Designing a nanobody against a phage envelope protein

A tyrosine on one helix of the target, a phage envelope protein from bacteria, lies where the CDR1 and CDR3 loops of the starting nanobody meet. All structures and binding changes described here are computed predictions, not laboratory observations.

Target sequence: MFTLQQIDELHARLGKAKTLALYVRSLHAIGVEHYESYVADGHSEYFGKDGYTIVSPPVHNPLVIADVSQPESFLQHLRRHELGETGYMDMSRGLAESGIEKWSVDAVGMTMTFYDMAGNAMLVNEIS

Starting nanobody: EVQLVESGGGLVQPGGSLRLSCAASGVTDPVIGGGWFRQAPGKGREFVATHGTTGGSTRTNYADSVKGRFTISRDNAGNSVYLQMNSLRAEDTAVYYCLFVVDDPDYLGYPRQYWGQGTQVTVSS

Modelled complex:
Amino acid sequence: MFTLQQIDELHARLGKAKTLALYVRSLHAIGVEHYESYVADGHSEYFGKDGYTIVSPPVHNPLVIADVSQPESFLQHLRRHELGETGYMDMSRGLAESGIEKWSVDAVGMTMTFYDMAGNAMLVNEIS
Amino acid sequence: EVQLVESGGGLVQPGGSLRLSCAASGVTDPVIGGGWFRQAPGKGREFVATHGTTGGSTRTNYADSVKGRFTISRDNAGNSVYLQMNSLRAEDTAVYYCLFVVDDPDYLGYPRQYWGQGTQVTVSS
């Protein structure tokens, strides 16, 4: 059974952009099959085998997620963050304004999918 | 290097009060949130109280088990966070950990979290 403490320890060591693939593989090694991170308050849900689930607490004040998604704005905010030009909060505000509710990381398939409020997959990236 | 030091724990009778403090040093990136968690013997780390900052506003969240009894606050002039614990019960006995959530631009998709070493709170009749 994985714990939030184990995840936090892995993230501290491997949560950077250049080590993302190793971070996700390490999460899988402790039993995480996928996780979802929510834009509105920064909490995450981690899912393992047999319905095992743990939930992190909110990490920031709530943001309002736009009801109508804006794909080009979303991609610009995401890319700037991936390039290290913006921090987590600036990215989160941009994604919220662009209508993104959450992203899902599949630790088995090594993909990351971004969803709007209606559940539409707005982007699917391979984690490499 | 970021370091967190918790203080203010100790032994107290049921119904008593304690005030926990957590001081951060070495923080060079924005603090966007934080809080207090606790861990009783043989149990996992449990959410107690969190705060977040966005555009100068602060919002707080509390675990149902502590609502109305515990109050989280923050020193606006520094990197310190506090937990005022009133009407303490035996079930509040735990090691209490502070958390600072920092917007480190090197970290992708999830902010950097820093945890204190813990301070023991024991509520015993």

Numbering runs sequentially along each chain, without an antibody scheme. That tyrosine, target Y88, touches binder I32, D103 and P111. CDR3 also reaches target H11 and H81, while CDR2 lies beside target N61. Every mutation is in the binder and is made on the running best, initially the starting nanobody.

1. Q: G55 in CDR2 has no steady contact with the target. What verdict would you give G55→Q? A: Neutral; predicted binding is about flat. The glutamine only grazes target R93, and small contact changes elsewhere bring no net gain. The starting nanobody remains the running best.

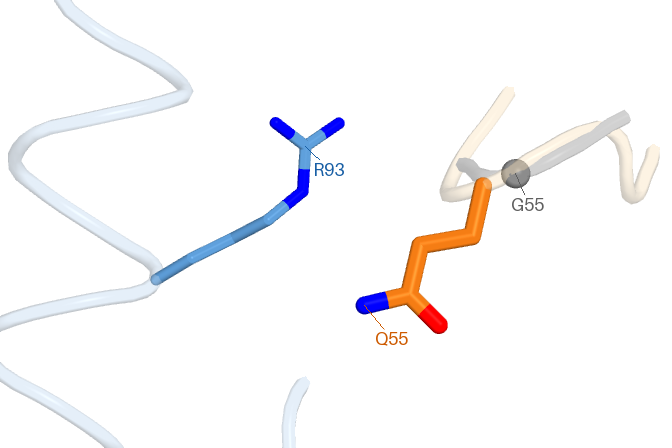
G55→Q beside target R93, with the old side chain in gray, the new one in orange and target residues in blue. In every panel, a dashed line is a polar contact in that particular model; the text goes by what most predictions agree on, which may be fewer bonds.

2. Q: The backbone of G109 in CDR3 hydrogen-bonds to target H81. Would G109→L be expected to raise or lower binding? A: Raise it, most likely. The leucine rests against target W103 and M112, and binder P111 gains contact with target V59. It probably fills a hydrophobic hollow that glycine leaves empty. This design becomes the running best.

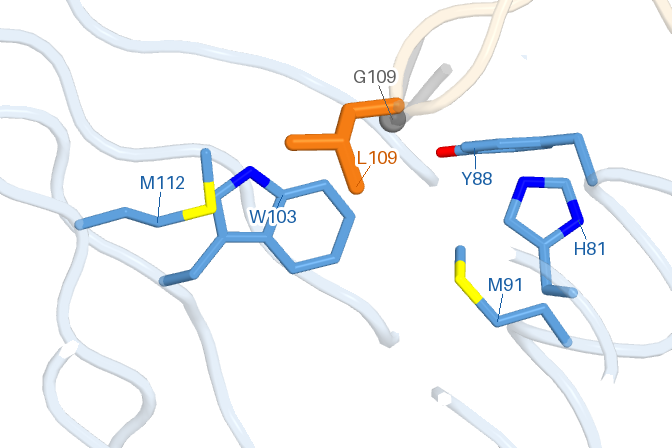
G109→L among target H81, Y88, M91, W103 and M112.

3. Q: In CDR3, Y107 lies against target H11, A12, G15 and K16 and hydrogen-bonds to the A12 backbone, while binder Y110 touches H11. Are Y107→E and Y110→V together a help, a hindrance or neither? A: A large predicted hindrance, so both are dropped. No reliable binding pose emerges. Removing both rings plausibly strips support from the target helix, though their effects cannot be separated.

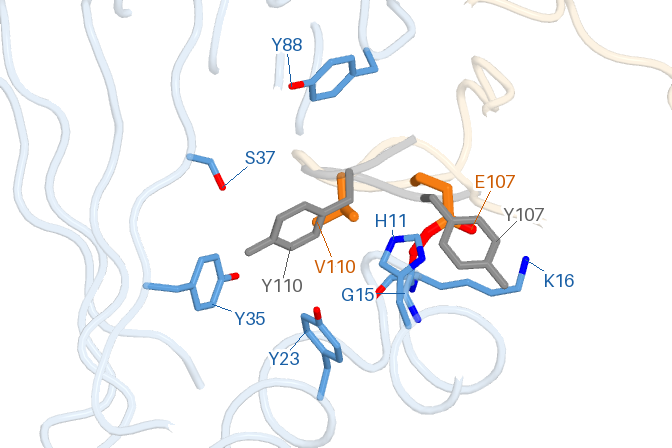
Y107→E and Y110→V with target residues including H11, G15, K16 and Y88.

4. Q: L108 in CDR3 contacts target A17, H81 and E82, and binder Y110 leans on target H11. How would you summarise the consequence of L108→N with Y110→R? A: Essentially unaltered predicted binding, and neither is kept. The asparagine hydrogen-bonds to H81 and keeps A17 but loses E82, while the arginine forms a salt bridge with target D8. The new charge pair may offset the lost packing.

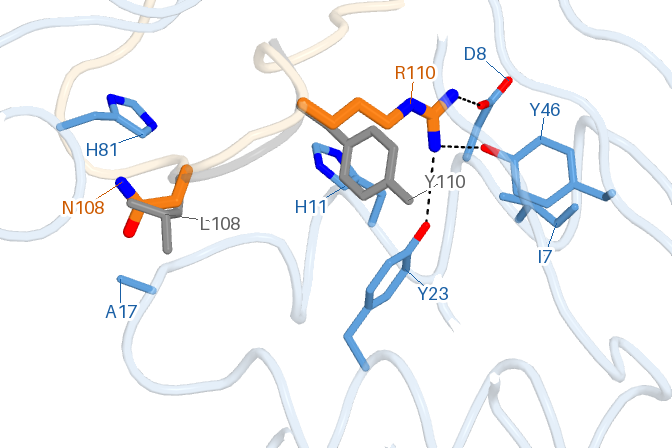
L108→N and Y110→R near target D8, H11, A17 and H81.

5. Q: I32 in CDR1 touches target M89, and binder Y107 spans target H11, A12, G15 and K16. What is your verdict on I32→P with Y107→E? A: Unfavourable; predicted binding goes down, and the pair is discarded. The pose shifts, the proline has no lasting contact, the glutamate holds only H11, and binder D103 stops packing against target Y88. Lost nonpolar surface at either position could be responsible.

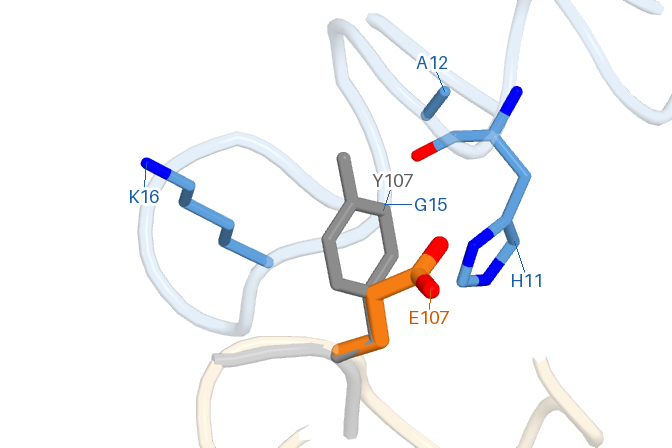
Y107→E beside target H11, A12, G15 and K16.

6. Q: Binder Y107 both covers that stretch of the target and hydrogen-bonds to its A12 backbone. Should Y107→L alone raise or lower binding? A: Lower it, the model predicts, so the tyrosine stays. Leucine reaches only target H11 and G15, and binder D106 loses target K16. Hydrophobicity alone seems insufficient here, since tyrosine offers both a broad ring and a hydroxyl.

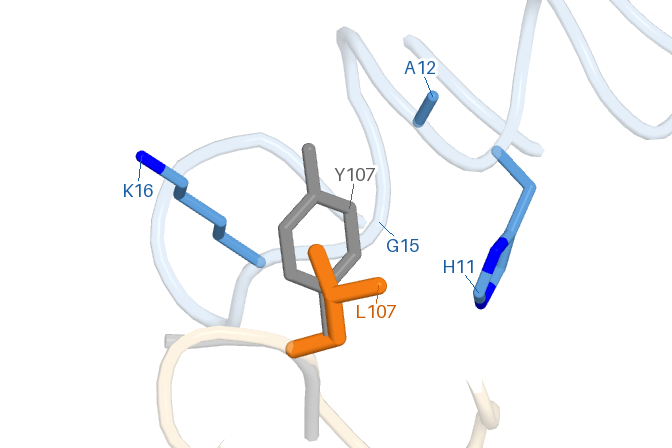
Y107→L with target H11, A12, G15 and K16.

7. Q: Binder I32 touches target M89, and D103 in CDR3 sits against target G87 and Y88, hydrogen-bonding to the backbone of Y88 and M89. Do I32→A and D103→E help, hinder or do neither? A: They hinder predicted binding greatly and are dropped. The model cannot place the binder with confidence. Glutamate's extra carbon may push its carboxylate past the backbone amides, although the smaller residue at 32 could also contribute.

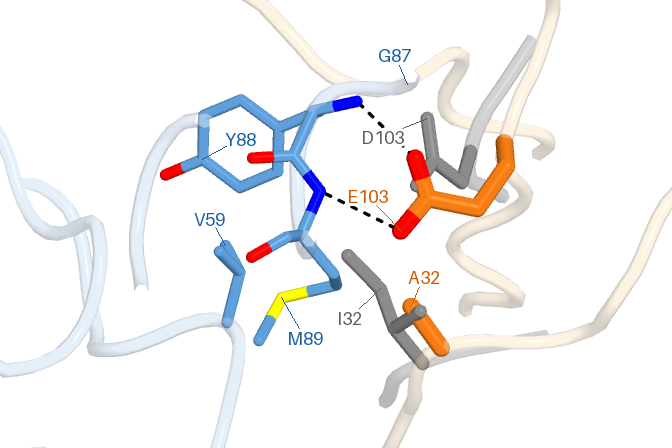
D103→E and I32→A near target V59, G87, Y88 and M89.

8. Q: T58 in CDR2 brushes target N61, and R112 in CDR3 rests on target A12. What is the consequence of T58→V with R112→D? A: Greatly reduced predicted binding, leaving the running best unchanged. There is no dependable pose to inspect. A negative charge near target D8 might be repelled, but the valine cannot be ruled out as a cause.

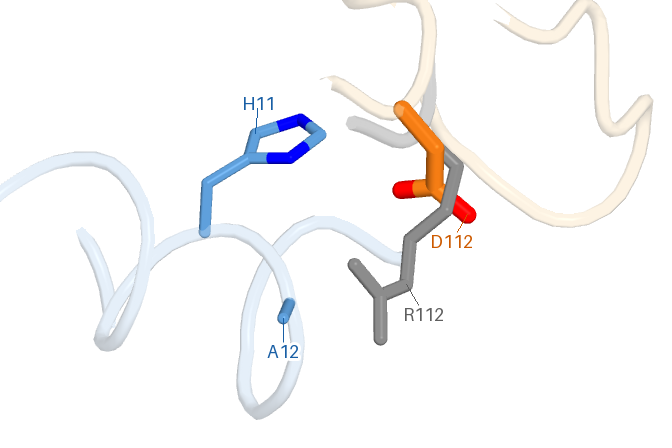
R112→D beside target H11 and A12.

9. Q: In CDR2, T54 lightly touches target H60, N61, M89 and R93, and the backbone of binder S57 hydrogen-bonds to N61. What verdict would you give T54→Q with S57→T? A: Neutral; computed binding hardly moves, and neither is retained. The glutamine skims target N61, the threonine keeps the backbone bond, and binder R59 settles against N61. A backbone bond can presumably tolerate so modest a side-chain change.

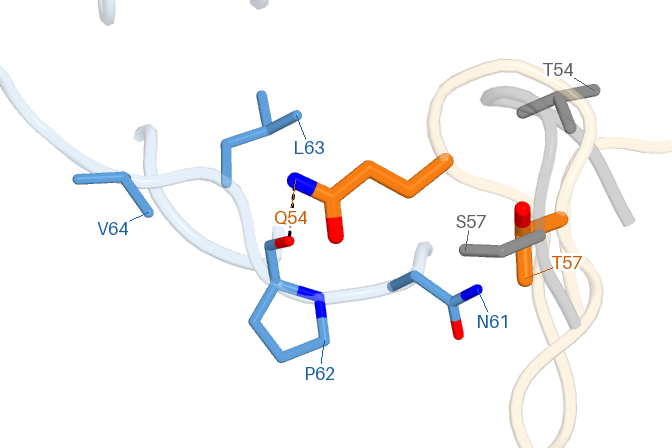
T54→Q and S57→T near target N61, P62, L63 and V64, with the old binder laid onto the new pose.

10. Q: In CDR3, P111 contacts target V59 and Y88, while Q113 just reaches target D8 and V59. Would P111→W with Q113→Y be expected to raise or lower binding? A: Neither; predicted binding stays about level, so the running best stands. The tryptophan adds target G42, the tyrosine meets D8, and other contacts form at target P57 and P58. The contacts do not explain why this brings no gain.

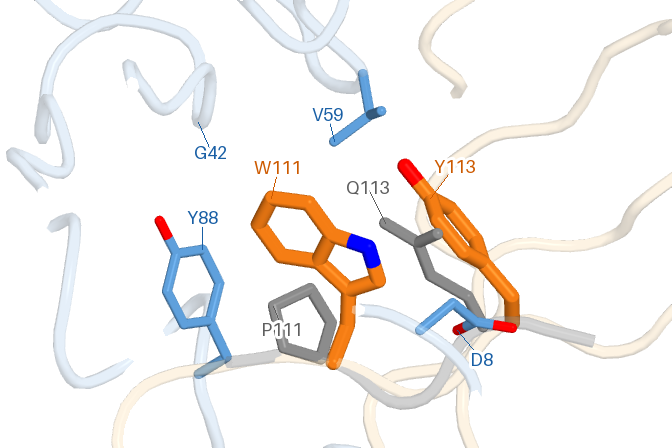
P111→W and Q113→Y with target D8, G42, V59 and Y88.

11. Q: Binder I32 touches target M89, and D106 in CDR3 touches target K16. Are I32→F and D106→E a help, a hindrance or neither? A: A hindrance in the prediction, and both are set aside. The phenylalanine reaches target H60, Y88 and M89, and the glutamate forms a salt bridge with K16. These apparent gains leave the loss unexplained; crowding by the ring is one possibility.

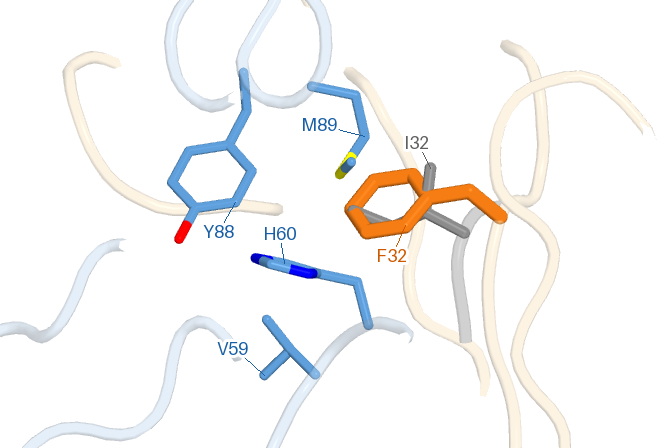
I32→F among target V59, H60, Y88 and M89.

12. Q: Binder L108 meets target A17, H81 and E82, and binder L109 meets target W103 and M112. How would you summarise L108→F with L109→A? A: Roughly unaltered predicted binding, so the pair is not carried forward. The phenylalanine adds target K16, L20 and M112 and a backbone bond to G15. The alanine keeps W103 and bonds to H81 through its backbone, but loses M112. A gain at 108 may cancel a loss at 109.

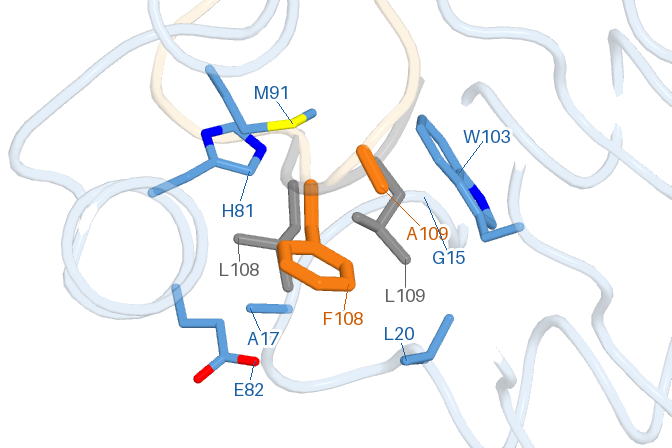
L108→F and L109→A among target A17, L20, H81, E82 and W103.

13. Q: Binder R112 lies against target A12. What is your verdict on R112→E alone? A: Unfavourable; modelled binding goes down, and the arginine stays. The glutamate trades that contact for a hydrogen bond to target H11. Together with design 8, this suggests that an acid suits position 112 poorly, perhaps because the facing helix carries D8.

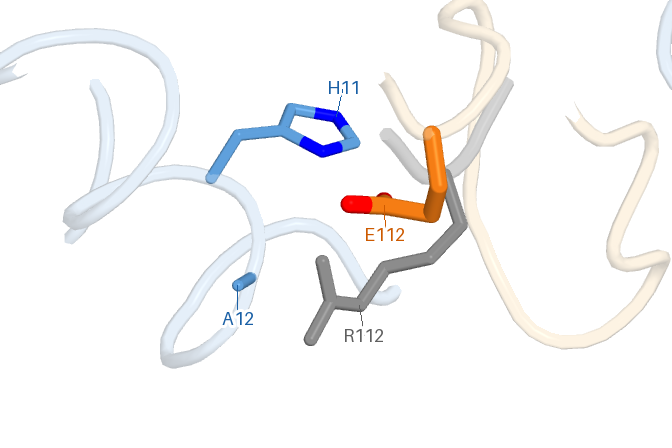
R112→E beside target H11 and A12.

14. Q: In the running best, G55 makes glancing contact with target R93. Would G55→D be expected to raise or lower binding? A: Raise it, most likely, and this design becomes the running best. The aspartate has no steady contact. Binder R59 moves against target N61, but does so without benefit in designs 9 and 11. Longer-range attraction to R93 is a plausible reason, consistent with uncharged glutamine making no difference.

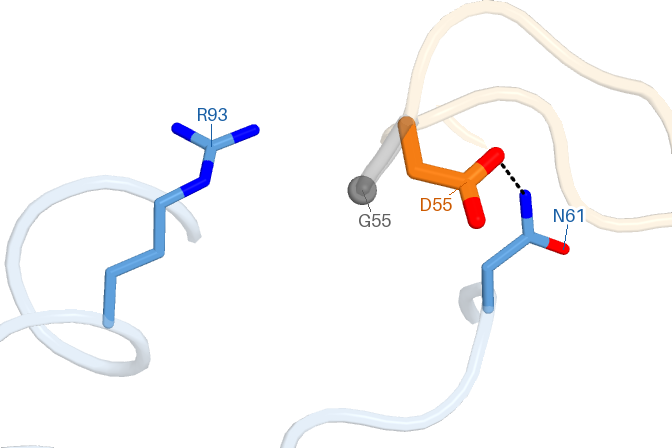
G55→D near target N61 and R93.

15. Q: Binder I32 now touches target Y88 and M89, and the backbone of G52 in CDR2 hydrogen-bonds to target N61. Do I32→L and G52→I help, hinder or do neither? A: They help predicted binding, and both join the running best. The leucine keeps M89, the isoleucine covers target V59 and H60, and binder T54 gains a hydrogen bond to N61. Filling space beside this target loop may explain the gain, though neither mutation is tested alone.

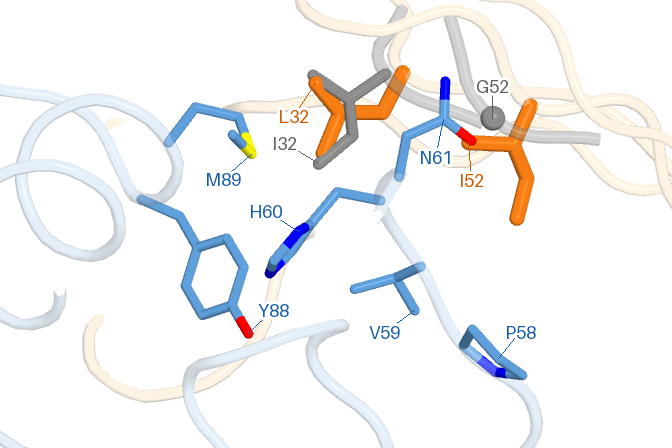
I32→L and G52→I with target V59, H60, N61, Y88 and M89.

16. Q: Binder L108 touches target A17 and E82, with backbone bonds to G15 and H81, while binder Y110 contacts target H11 and V59. What is the consequence of L108→F with Y110→R? A: Enhanced predicted binding, and both are kept. The ring nestles among target K16, A17, L20, L78, H81 and E82, the arginine forms a salt bridge with target D8, and binder framework R45 meets target Q5. In designs 4 and 12, the accompanying L108→N or L109→A may have masked such benefits.

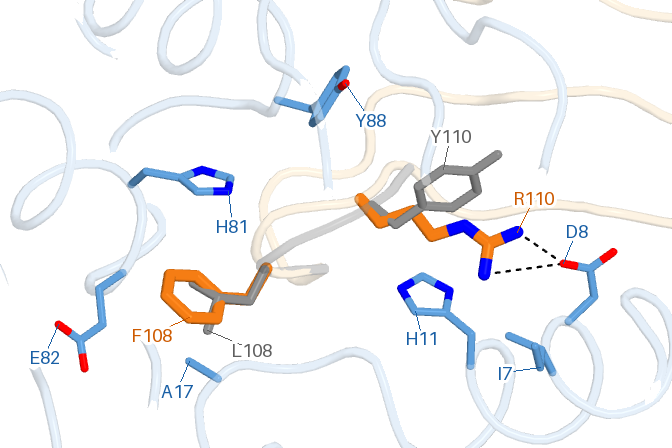
L108→F and Y110→R near target D8, H11, A17, H81 and E82.

17. Q: Binder T54 now sits against target H60 and M89 and hydrogen-bonds to target N61 through both side chain and backbone; the backbone of binder S57 also bonds to N61. What verdict would you give T54→I with S57→R? A: Strongly unfavourable; predicted binding falls steeply, and neither is kept. The isoleucine retains only H60, while the arginine preserves the backbone bond. Losing the threonine's hydrogen bonds is the likely cause, though arginine's bulk or charge may contribute.

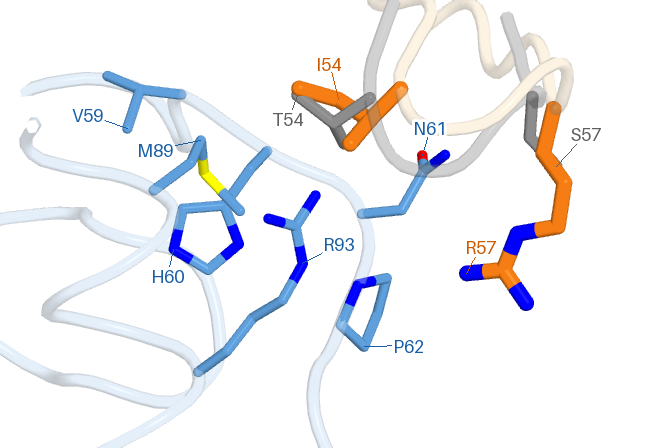
T54→I and S57→R near target H60, N61, P62, M89 and R93.

The overall best is design 16, which carries I32→L, G52→I, G55→D, L108→F, G109→L and Y110→R. It is predicted to bind far better than the starting nanobody, with a confidently modelled interface.

Final nanobody: EVQLVESGGGLVQPGGSLRLSCAASGVTDPVLGGGWFRQAPGKGREFVATHITTDGSTRTNYADSVKGRFTISRDNAGNSVYLQMNSLRAEDTAVYYCLFVVDDPDYFLRPRQYWGQGTQVTVSS

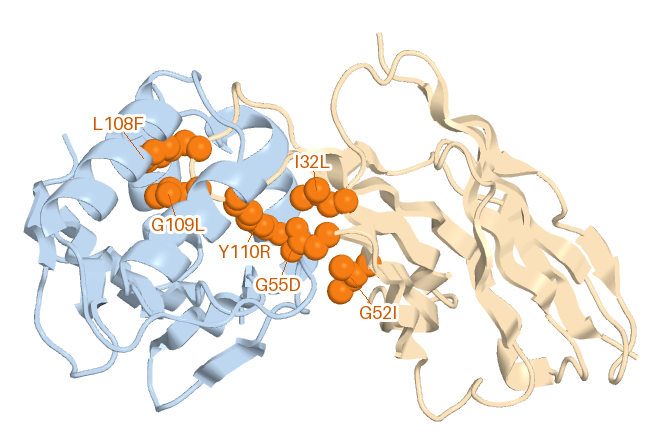
The final complex, with the target in pale blue, the binder in pale orange and side chains that differ from the start as orange spheres.

In CDR3, the predictions favour large hydrophobic side chains at 108 and 109: phenylalanine among target A17, L20, L78 and H81, and leucine against target M91, W103 and M112. Around them, they favour tyrosine at 107 along target H11 to K16, arginine at 110 paired with target D8, and a short aspartate at 103 against the backbone of target Y88 and M89.

In CDR2, they favour isoleucine at 52 over target V59 and H60, threonine at 54 bonded to target N61, and aspartate at 55, which forms a salt bridge with target R93 in the final model. In CDR1, a medium aliphatic residue at 32 suits target M89. The preferences at 55, 107, 109 and 112 rest on single mutations, while the others are inferred from pairs.

The predictions argue against acids at 112, against replacing the tyrosine at 107 and, less certainly, against lengthening the aspartate at 103 or removing the hydrogen bonds at 54. Added bulk is no guarantee either: designs with aromatic rings at 32, or at 111 and 113, touch more of the target without improving predicted binding.